Side-chain replacements in a nanobody against a DUF6907 protein

The target was a DUF6907 domain-containing protein from Actinacidiphila glaucinigra, possibly a single domain of it. Its modelled binding site consisted mostly of loops, with some helix and strand. Computation supplied every structure and every verdict on binding here, and none was measured.

Target: MTGRRIVRLETVDAGEITFECPLWCTVPHTPGVNTYSDEIVHYDAGVYVGPEATRESSMAVARAWQPFGDPEQTTPYLSVDITLTVYVGTAEKLEQAAATLEAFAAEMRALAPKLTELQEEER

Starting nanobody, numbered sequentially along the chain: QVQLQESGGGLVQAGSSLRLACAATGSVFRLLSAGWYRQAPGKQRGMVAIIRNDGRIRYADSVKGRFTISRDNAKNTVYLQMNSLKPEDTATYYCHALGVDADDPDRGWYDYWGQGTQVTVSS

Predicted complex (target, then binder):
């Protein structure tokens, strides 16, 4: 409990809400911005995983939690964003893209223990 | 450094349409939300439209059905299509984004604001 941010926000739909951020949350929760209760969300900054990220190819993973939102998000979860854009001029480009997708799939499967750990930490 | 630049404002007659664009320069790692706020003289800055990274969209009641927010991730650009403009829509329109700079991810999430673009709707 020590070191967690306590935030008070005025909301349009629920009046003033007070909440405690998880230690990993870096969202500023700025007053006057995203002021509906179901817009309150916690995120860490996230990390790239898998092959070296580029503008056209990346997989990013972050811890997330929306305690006042939809039921499936009121337990901490992992947010995964994948980008892959391929300009295919050779068969080698197709093979490179396929290898990248295989690497992303392996990273996705490796996330299962991290999800379990995240959900146990927030209990 | 991530910077936001608005464009597309101007002076139009009531009933006209305008399309605002907010382009992010720099390398955005993650974007949690982006949106449009407006401020008329003597008024507080108010939300117009927000789009979140999970695709959820919210509009102020005064613009619902007339304005549409959309996002082009490939261009790091958020748009506001404003149809059936009214004199009451006259304001400075500000772009806001909550995001993480790819060149400085250790700082975490930041609120970015554009400098504003003027929309004036005459009778």
């Amino acid at each position: 409990m020590t070191g967690r941010r306590i935030v008070r926000l005025e909301t349009v739909d629920a009046g003033e809400i007070t909440f405690e951020c998880p230690l990993w949350c870096t969202v500023p929760h700025t007053p006057g911005v995203n002021t509906y209760s179901d817009e309150i969300v916690h995120y860490d900054a996230g990390v790239y995983v898998g092959p070296e990220a580029t503008r056209e190819s990346s997989m990013a993973v972050a811890r997330a939690w929306q305690p006042f939102g939809d039921p499936e998000q009121t337990t901490p979860y992992l947010s995964v964003d994948i980008t892959l854009t391929v300009y295919v001029g050779t068969a080698e480009k197709l093979e490179q893209a396929a290898a990248t997708l295989e690497a992303f799939a392996a990273e996705m499967r490796a996330l299962a223990p991290k999800l379990t750990e995240l959900q146990e930490e927030e209990r | 450094q991530v910077q936001l630049q608005e464009s597309g404002g101007g002076l139009v007659q009531a009933g006209s349409s305008l399309r605002l664009a907010c382009a992010a320069t720099g390398s955005v790692f993650r974007l949690l939300s982006a949106g449009w706020y407006r401020q008329a003289p003597g008024k507080q800055r108010g939300m117009v439209a927000i789009i979140r990274n999970d695709g959820r969209i919210r509009y102020a009641d005064s613009v619902k059905g007339r304005f549409t927010i959309s996002r082009d991730n490939a261009k790091n650009t958020v748009y506001l299509q404003m149809n059936s403009l009214k004199p009451e829509d006259t304001a400075t329109y500000y772009c806001h984004a909550l995001g993480v700079d790819a060149d400085d991810p250790d700082r975490g999430w930041y609120d970015y604001w554009g400098q504003g673009t003027q929309v004036t709707v005459s009778s």

At the outset, the binder's CDR3 lay along target T26 to T30 and reached Y43 and D44. CDR1 met target V41 and Y43, CDR2 arginines faced target D38, E39 and D70, and framework Y37 and W113 covered target V33. Each variant was made from the best design so far, called the reference, and compared with it. Replacements always refer to the binder.

The first variant combined R30→K and S33→I in CDR1 with L98→Y in CDR3. R30 had grazed target A45, A60, A62 and D81, S33 had no steady partner, and L98 had rested on target P28. The variant was far less likely to bind, by the model. It yielded no reliable pose, and the loss could not be assigned to any one replacement.

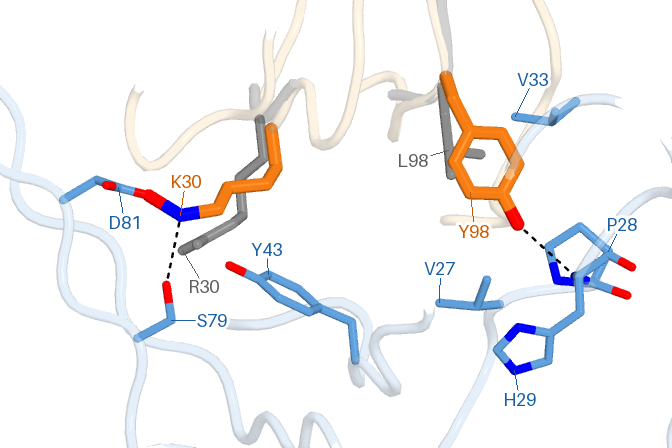
R30→K and L98→Y with target V27, P28, Y43 and D81; in close-ups, old side chains are gray, new ones orange and target residues blue. Dashes in these pictures mark polar contacts in a single prediction; a bond that most other predictions lack is treated as absent in the text.

W109→V shrank a CDR3 residue that had lain against target T26, V27 and Y43 and hydrogen-bonded to the backbone of D44. It was predicted to improve binding and became the reference. Valine kept target V27 and Y43 and formed a backbone hydrogen bond to T26, while binder R56 gained a salt bridge to target D38. The compact side chain may have let the loop settle closer.

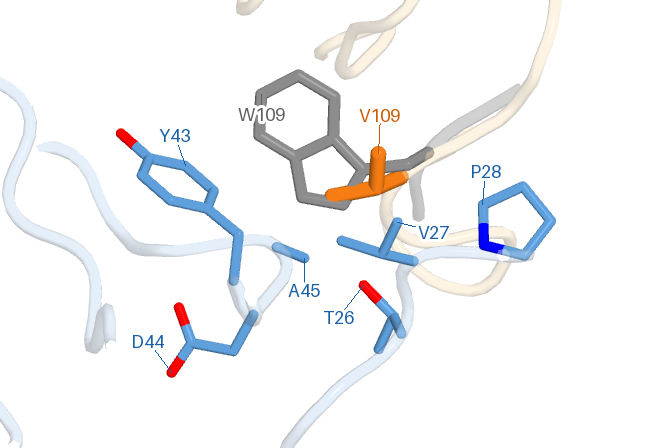
W109→V with target T26, V27, Y43 and D44.

R58→L in CDR2 came with H96→D and V100→P in CDR3. R58 had touched target Y36 and formed salt bridges with D38 and E39, H96 had met target V33, and V100 target A45. This variant scored far below the reference, and the model could not place it with confidence. Lost charge pairing, a carboxylate beside a nonpolar residue and a proline-constrained loop were all possible causes.

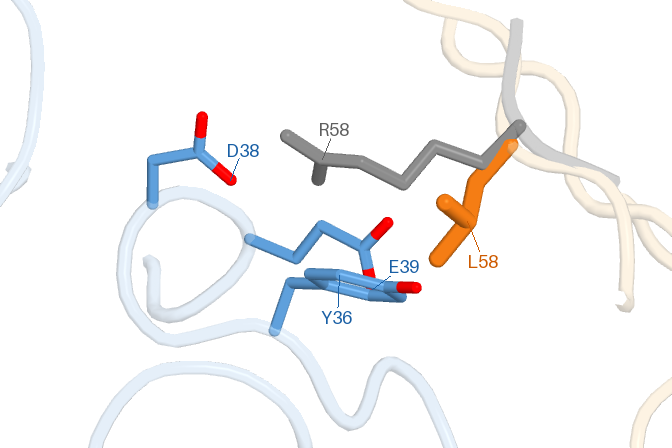
R58→L with target Y36, D38 and E39, the variant laid onto the earlier design's pose.

L32→M altered the CDR1 residue resting on target Y43. Predicted binding was about the same, and the reference stayed. Methionine made the same contact, suggesting that the two aliphatic side chains did equivalent work.

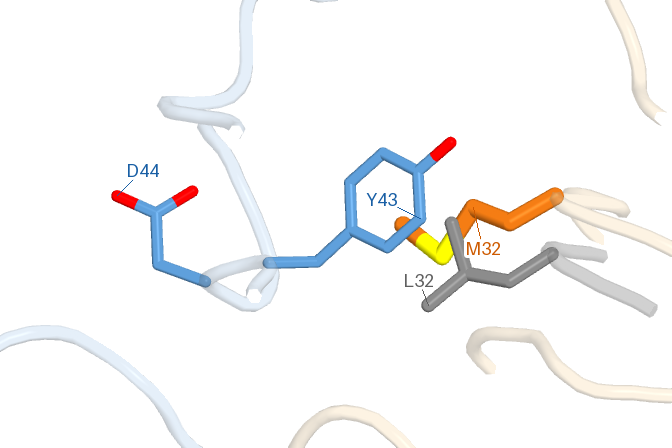
L32→M with target Y43 and D44.

V109→T put a hydroxyl in place of a methyl group where valine had touched target V27 and Y43 and bonded through its backbone to T26. The result was a poorer predicted binder. Threonine added hydrogen bonding to target T26 but lost Y43. With shape nearly unchanged, the nonpolar contact was probably worth more than the added polar one.

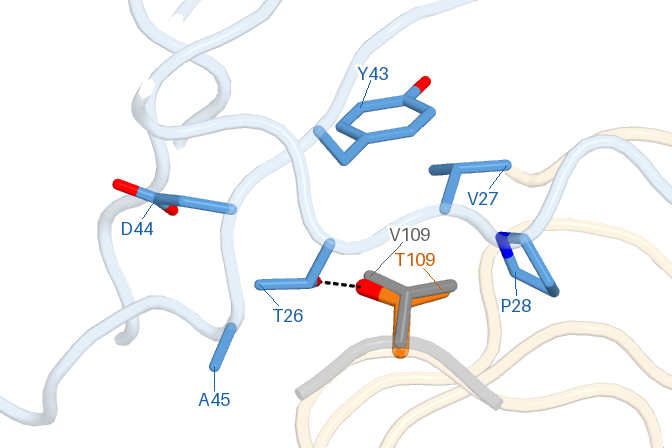
V109→T with target T26, V27 and Y43.

L32→Q, R58→K and G108→V were tried together. L32 had met target Y43, R58 had paired with target D38 and E39, and G108 in CDR3 had skimmed target T26 and A45. The combination was predicted to impair binding. Glutamine still reached target Y43, and V108 made little contact. Lysine kept the salt bridge to target D38 but not E39, while binder R56 lost its bridge to D38 and V109 left target Y43. Weaker charge pairing may have contributed, though no replacement was isolated.

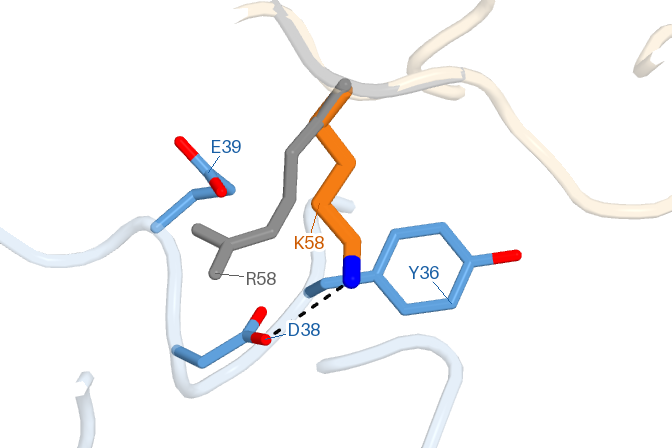
R58→K with target Y36, D38 and E39, the old binder laid onto the new pose.

I50→T changed a CDR2 residue in only faint contact with target N34 and E39. This variant was more likely to bind, by the model, and became the reference. Threonine's own contacts were just as faint, but binder V28 in CDR1 now met target Y48, T54 and R55, and binder R56 lost its bridge to target D38. A small polar residue may have suited the acidic surroundings, although the local contacts did not explain the gain.

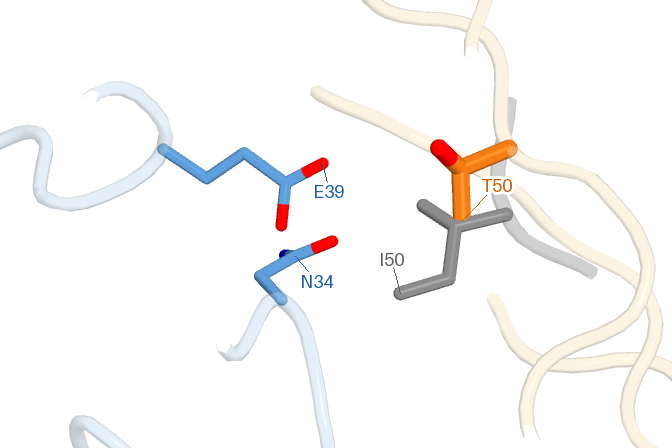
I50→T with target N34 and E39.

G108→D added a charged side chain where glycine had brushed target T26 and A45. It scored below the reference. Aspartate leaned on target T26 without forming a salt bridge, and binder V28 lost target R55. Since the variant with valine here had also fallen back, the loop may have depended on glycine's flexibility.

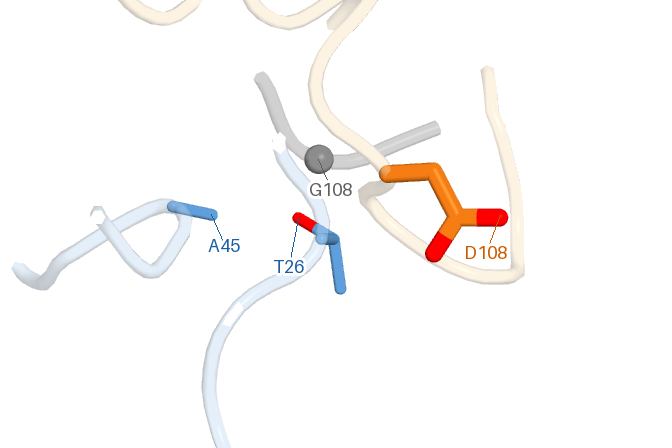
G108→D with target T26 and A45.

Another variant joined L32→I, N53→V and L98→Y. L32 had touched target Y43 and L98 target P28, while N53 in CDR2 had sat at the edge of target Y43, S79 and D81. Together they made a poorer predicted binder. Isoleucine kept target Y43, and valine met V41 and Y43. Tyrosine spread over target V27, P28 and V33 and hydrogen-bonded to the backbone of H29 and T30. Binder V28 lost target R55, but the otherwise richer contacts left the decline unexplained.

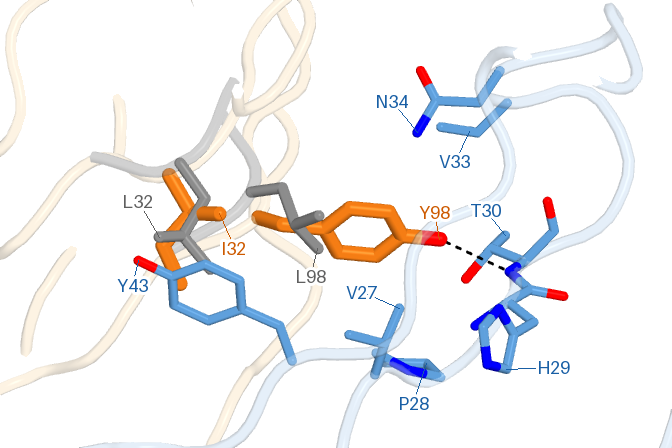
L98→Y and L32→I with target V27, P28, H29, T30, V33 and Y43.

N53→F placed an aromatic ring at the position bordering target Y43, S79 and D81. The variant was far less likely to bind, by the model. Phenylalanine found target V41 and Y77, but binder G26 and S27 lost their backbone hydrogen bonds to target R55, and V28 left target Y48. Accommodating the ring may have shifted the binder enough to loosen CDR1.

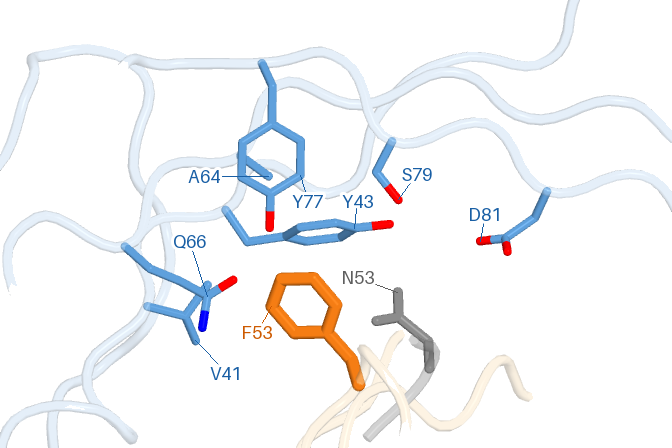
N53→F with target V41, Y43, Y77, S79 and D81.

V28→I, L31→I and L32→Y all fell in CDR1. V28 had contacted target Y48, T54 and R55, L31 had grazed target D81, and L32 had rested on target Y43. The variant scored above the reference and took its place, with all three replacements carried forward. I28 lay against target A53, T54 and R55, and I31 had no steady partner. Y32 kept target Y43, reached A62 and hydrogen-bonded to the backbone of D44, while binder R30 engaged target Y48 and D81. CDR1 seemed to fit more fully, though this comparison alone could not divide the credit.

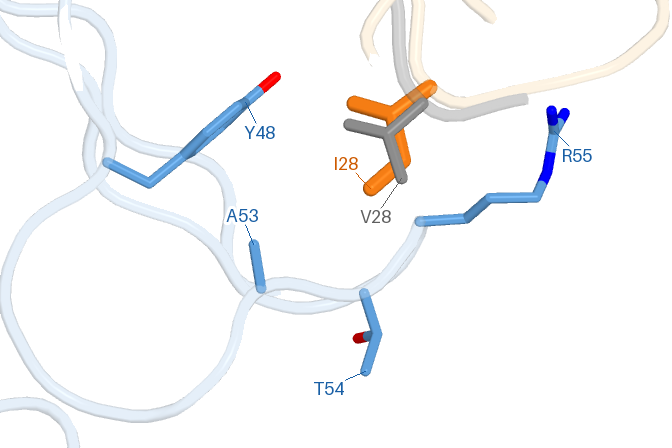
V28→I with target Y48, A53, T54 and R55.

Y32→L restored leucine where tyrosine had touched target Y43 and A62 and bonded to the D44 backbone. This was a far poorer predicted binder. Leucine held only target Y43, binder I28 lost target A53 and T54, and R30 lost its hydrogen bond to target Y48. The reversal isolated tyrosine as important in this background, probably because its ring and hydroxyl helped position the whole loop.

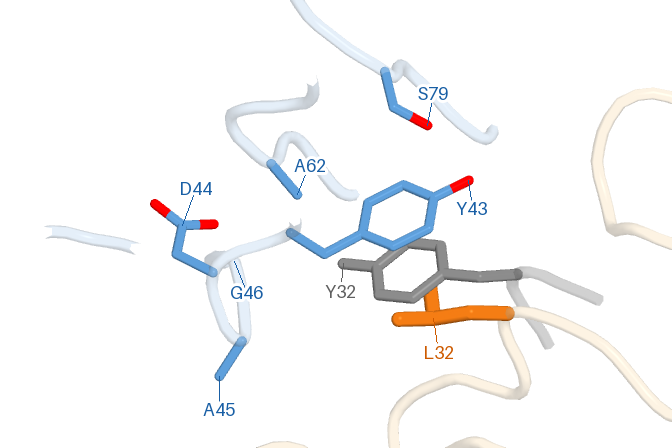
Y32→L with target Y43, D44 and A62.

V109→L lengthened a side chain that now sat among target T26, V27, Y43 and D44. It was predicted to impair binding severely. Leucine kept target V27, Y43 and the backbone bond to T26, but binder Y32 lost target A62 and its bond to D44. Taken with tryptophan and threonine, this suggested a space suited to a small, nonpolar, beta-branched residue.

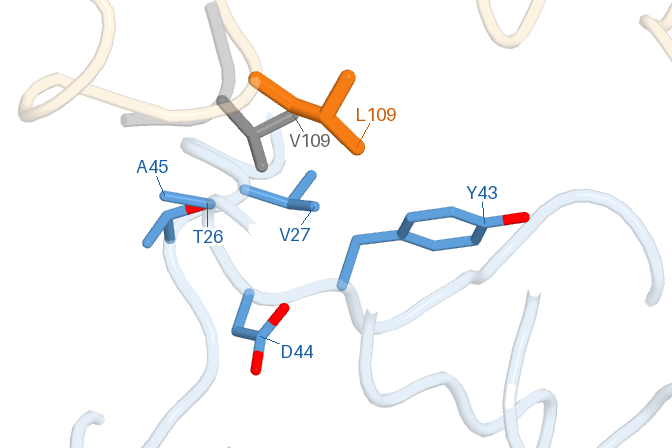
V109→L with target T26, V27, Y43 and D44.

L98→Y, A102→L and D111→Q were combined in CDR3. In this reference, L98 had touched target V27 and Y43, A102 had met target Y48, and D111 had hydrogen-bonded to target T30. The variant scored far below the reference. Tyrosine covered target V27, P28 and V33 and bonded to the T30 backbone, and the other two positions kept their partners. However, binder G26 lost its bond to target R55, and I28 lost target A53 and T54. Added bulk in CDR3 may have displaced CDR1, with no single replacement clearly responsible.

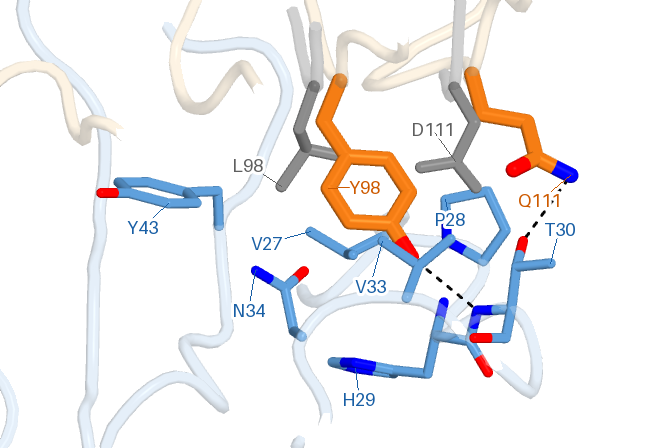
L98→Y and D111→Q with target V27, P28, T30, V33 and Y43.

Y32→H put a smaller aromatic ring at the position contacting target Y43, A62 and the D44 backbone. The variant was less likely to bind, by the model. Histidine retained only target Y43, and hydrogen bonds from binder T50 to target E39 and from binder N53 to target S79 disappeared. Aromatic character alone was apparently insufficient without tyrosine's reach.

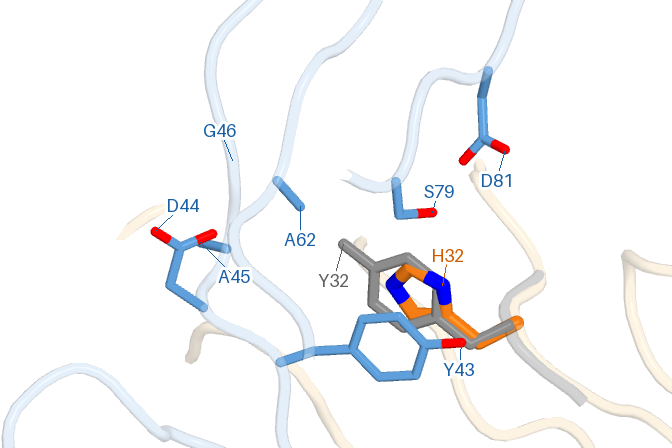
Y32→H with target Y43, D44, A62 and S79.

S27→E introduced an acid at a CDR1 position whose backbone had hydrogen-bonded to target R55. It scored about level with the reference and was not kept. Glutamate only brushed target R55, so the nearby opposite charges produced no salt bridge.

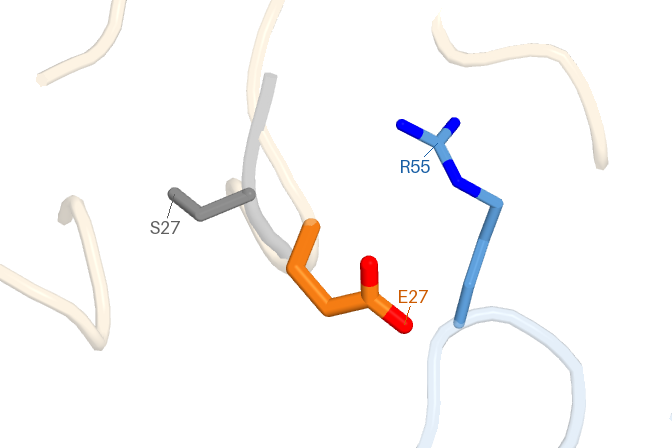
S27→E with target R55.

V100→D replaced the CDR3 valine lying against target A45. The result was a far poorer predicted binder. Aspartate hydrogen-bonded to the backbone of target G46, but the bonds from binder R30, Y32 and T50 to target Y48, D44 and E39, respectively, were lost. Putting a charge against a nonpolar spot was probably costly and may have unsettled the neighboring CDR1.

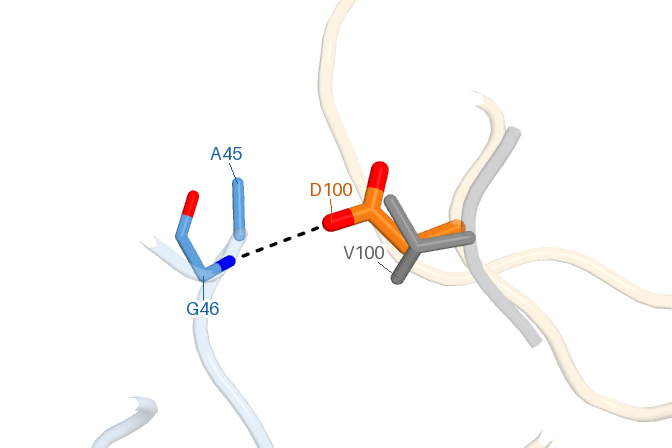
V100→D with target A45 and G46.

The best design carried V28→I, L31→I, L32→Y, I50→T and W109→V. It scored far above the starting nanobody, and its interface was predicted with confidence.

Final nanobody: QVQLQESGGGLVQAGSSLRLACAATGSIFRIYSAGWYRQAPGKQRGMVATIRNDGRIRYADSVKGRFTISRDNAKNTVYLQMNSLKPEDTATYYCHALGVDADDPDRGVYDYWGQGTQVTVSS

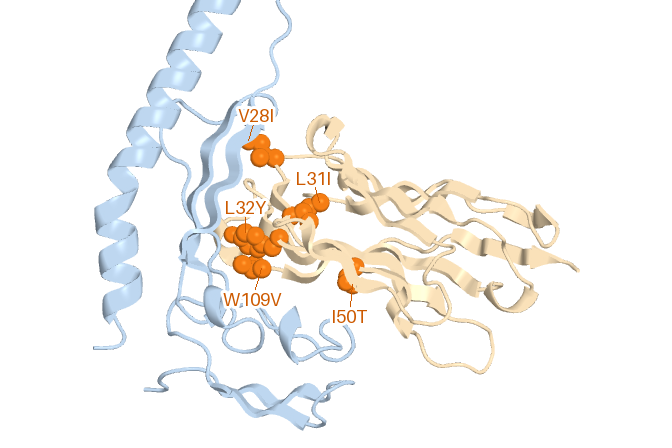
The final complex, with the target pale blue, the binder pale orange and side chains differing from the start as orange spheres.

The predictions favored a close fit around target Y43, D44 and A45. There the binder did best with tyrosine at 32, long enough to reach the target backbone, a compact nonpolar valine at 109, and valine rather than an acid at 100. CDR1 extended the modelled interface through the backbone of binder G26 and S27 to target R55, through I28 to target A53, T54 and R55, and through R30 to target Y48. In CDR2, the favored design had R58 paired with target D38 and E39, R52 bonded to target Q66 and Q73, and small polar residues at 50 and 53. Binder Y37, H96 and W113 covered target V33, and D111 bonded to target T30, though none of these was tested alone.

The predictions disfavored a larger or polar side chain at binder 109, leucine or histidine at 32, phenylalanine at 53 and aspartate at 100 or 108. Tyrosine at 98 and replacements of R58 appeared only in combinations that scored lower, so their individual effects remained uncertain. Extra local contacts often failed to help when CDR1 contacts were lost elsewhere.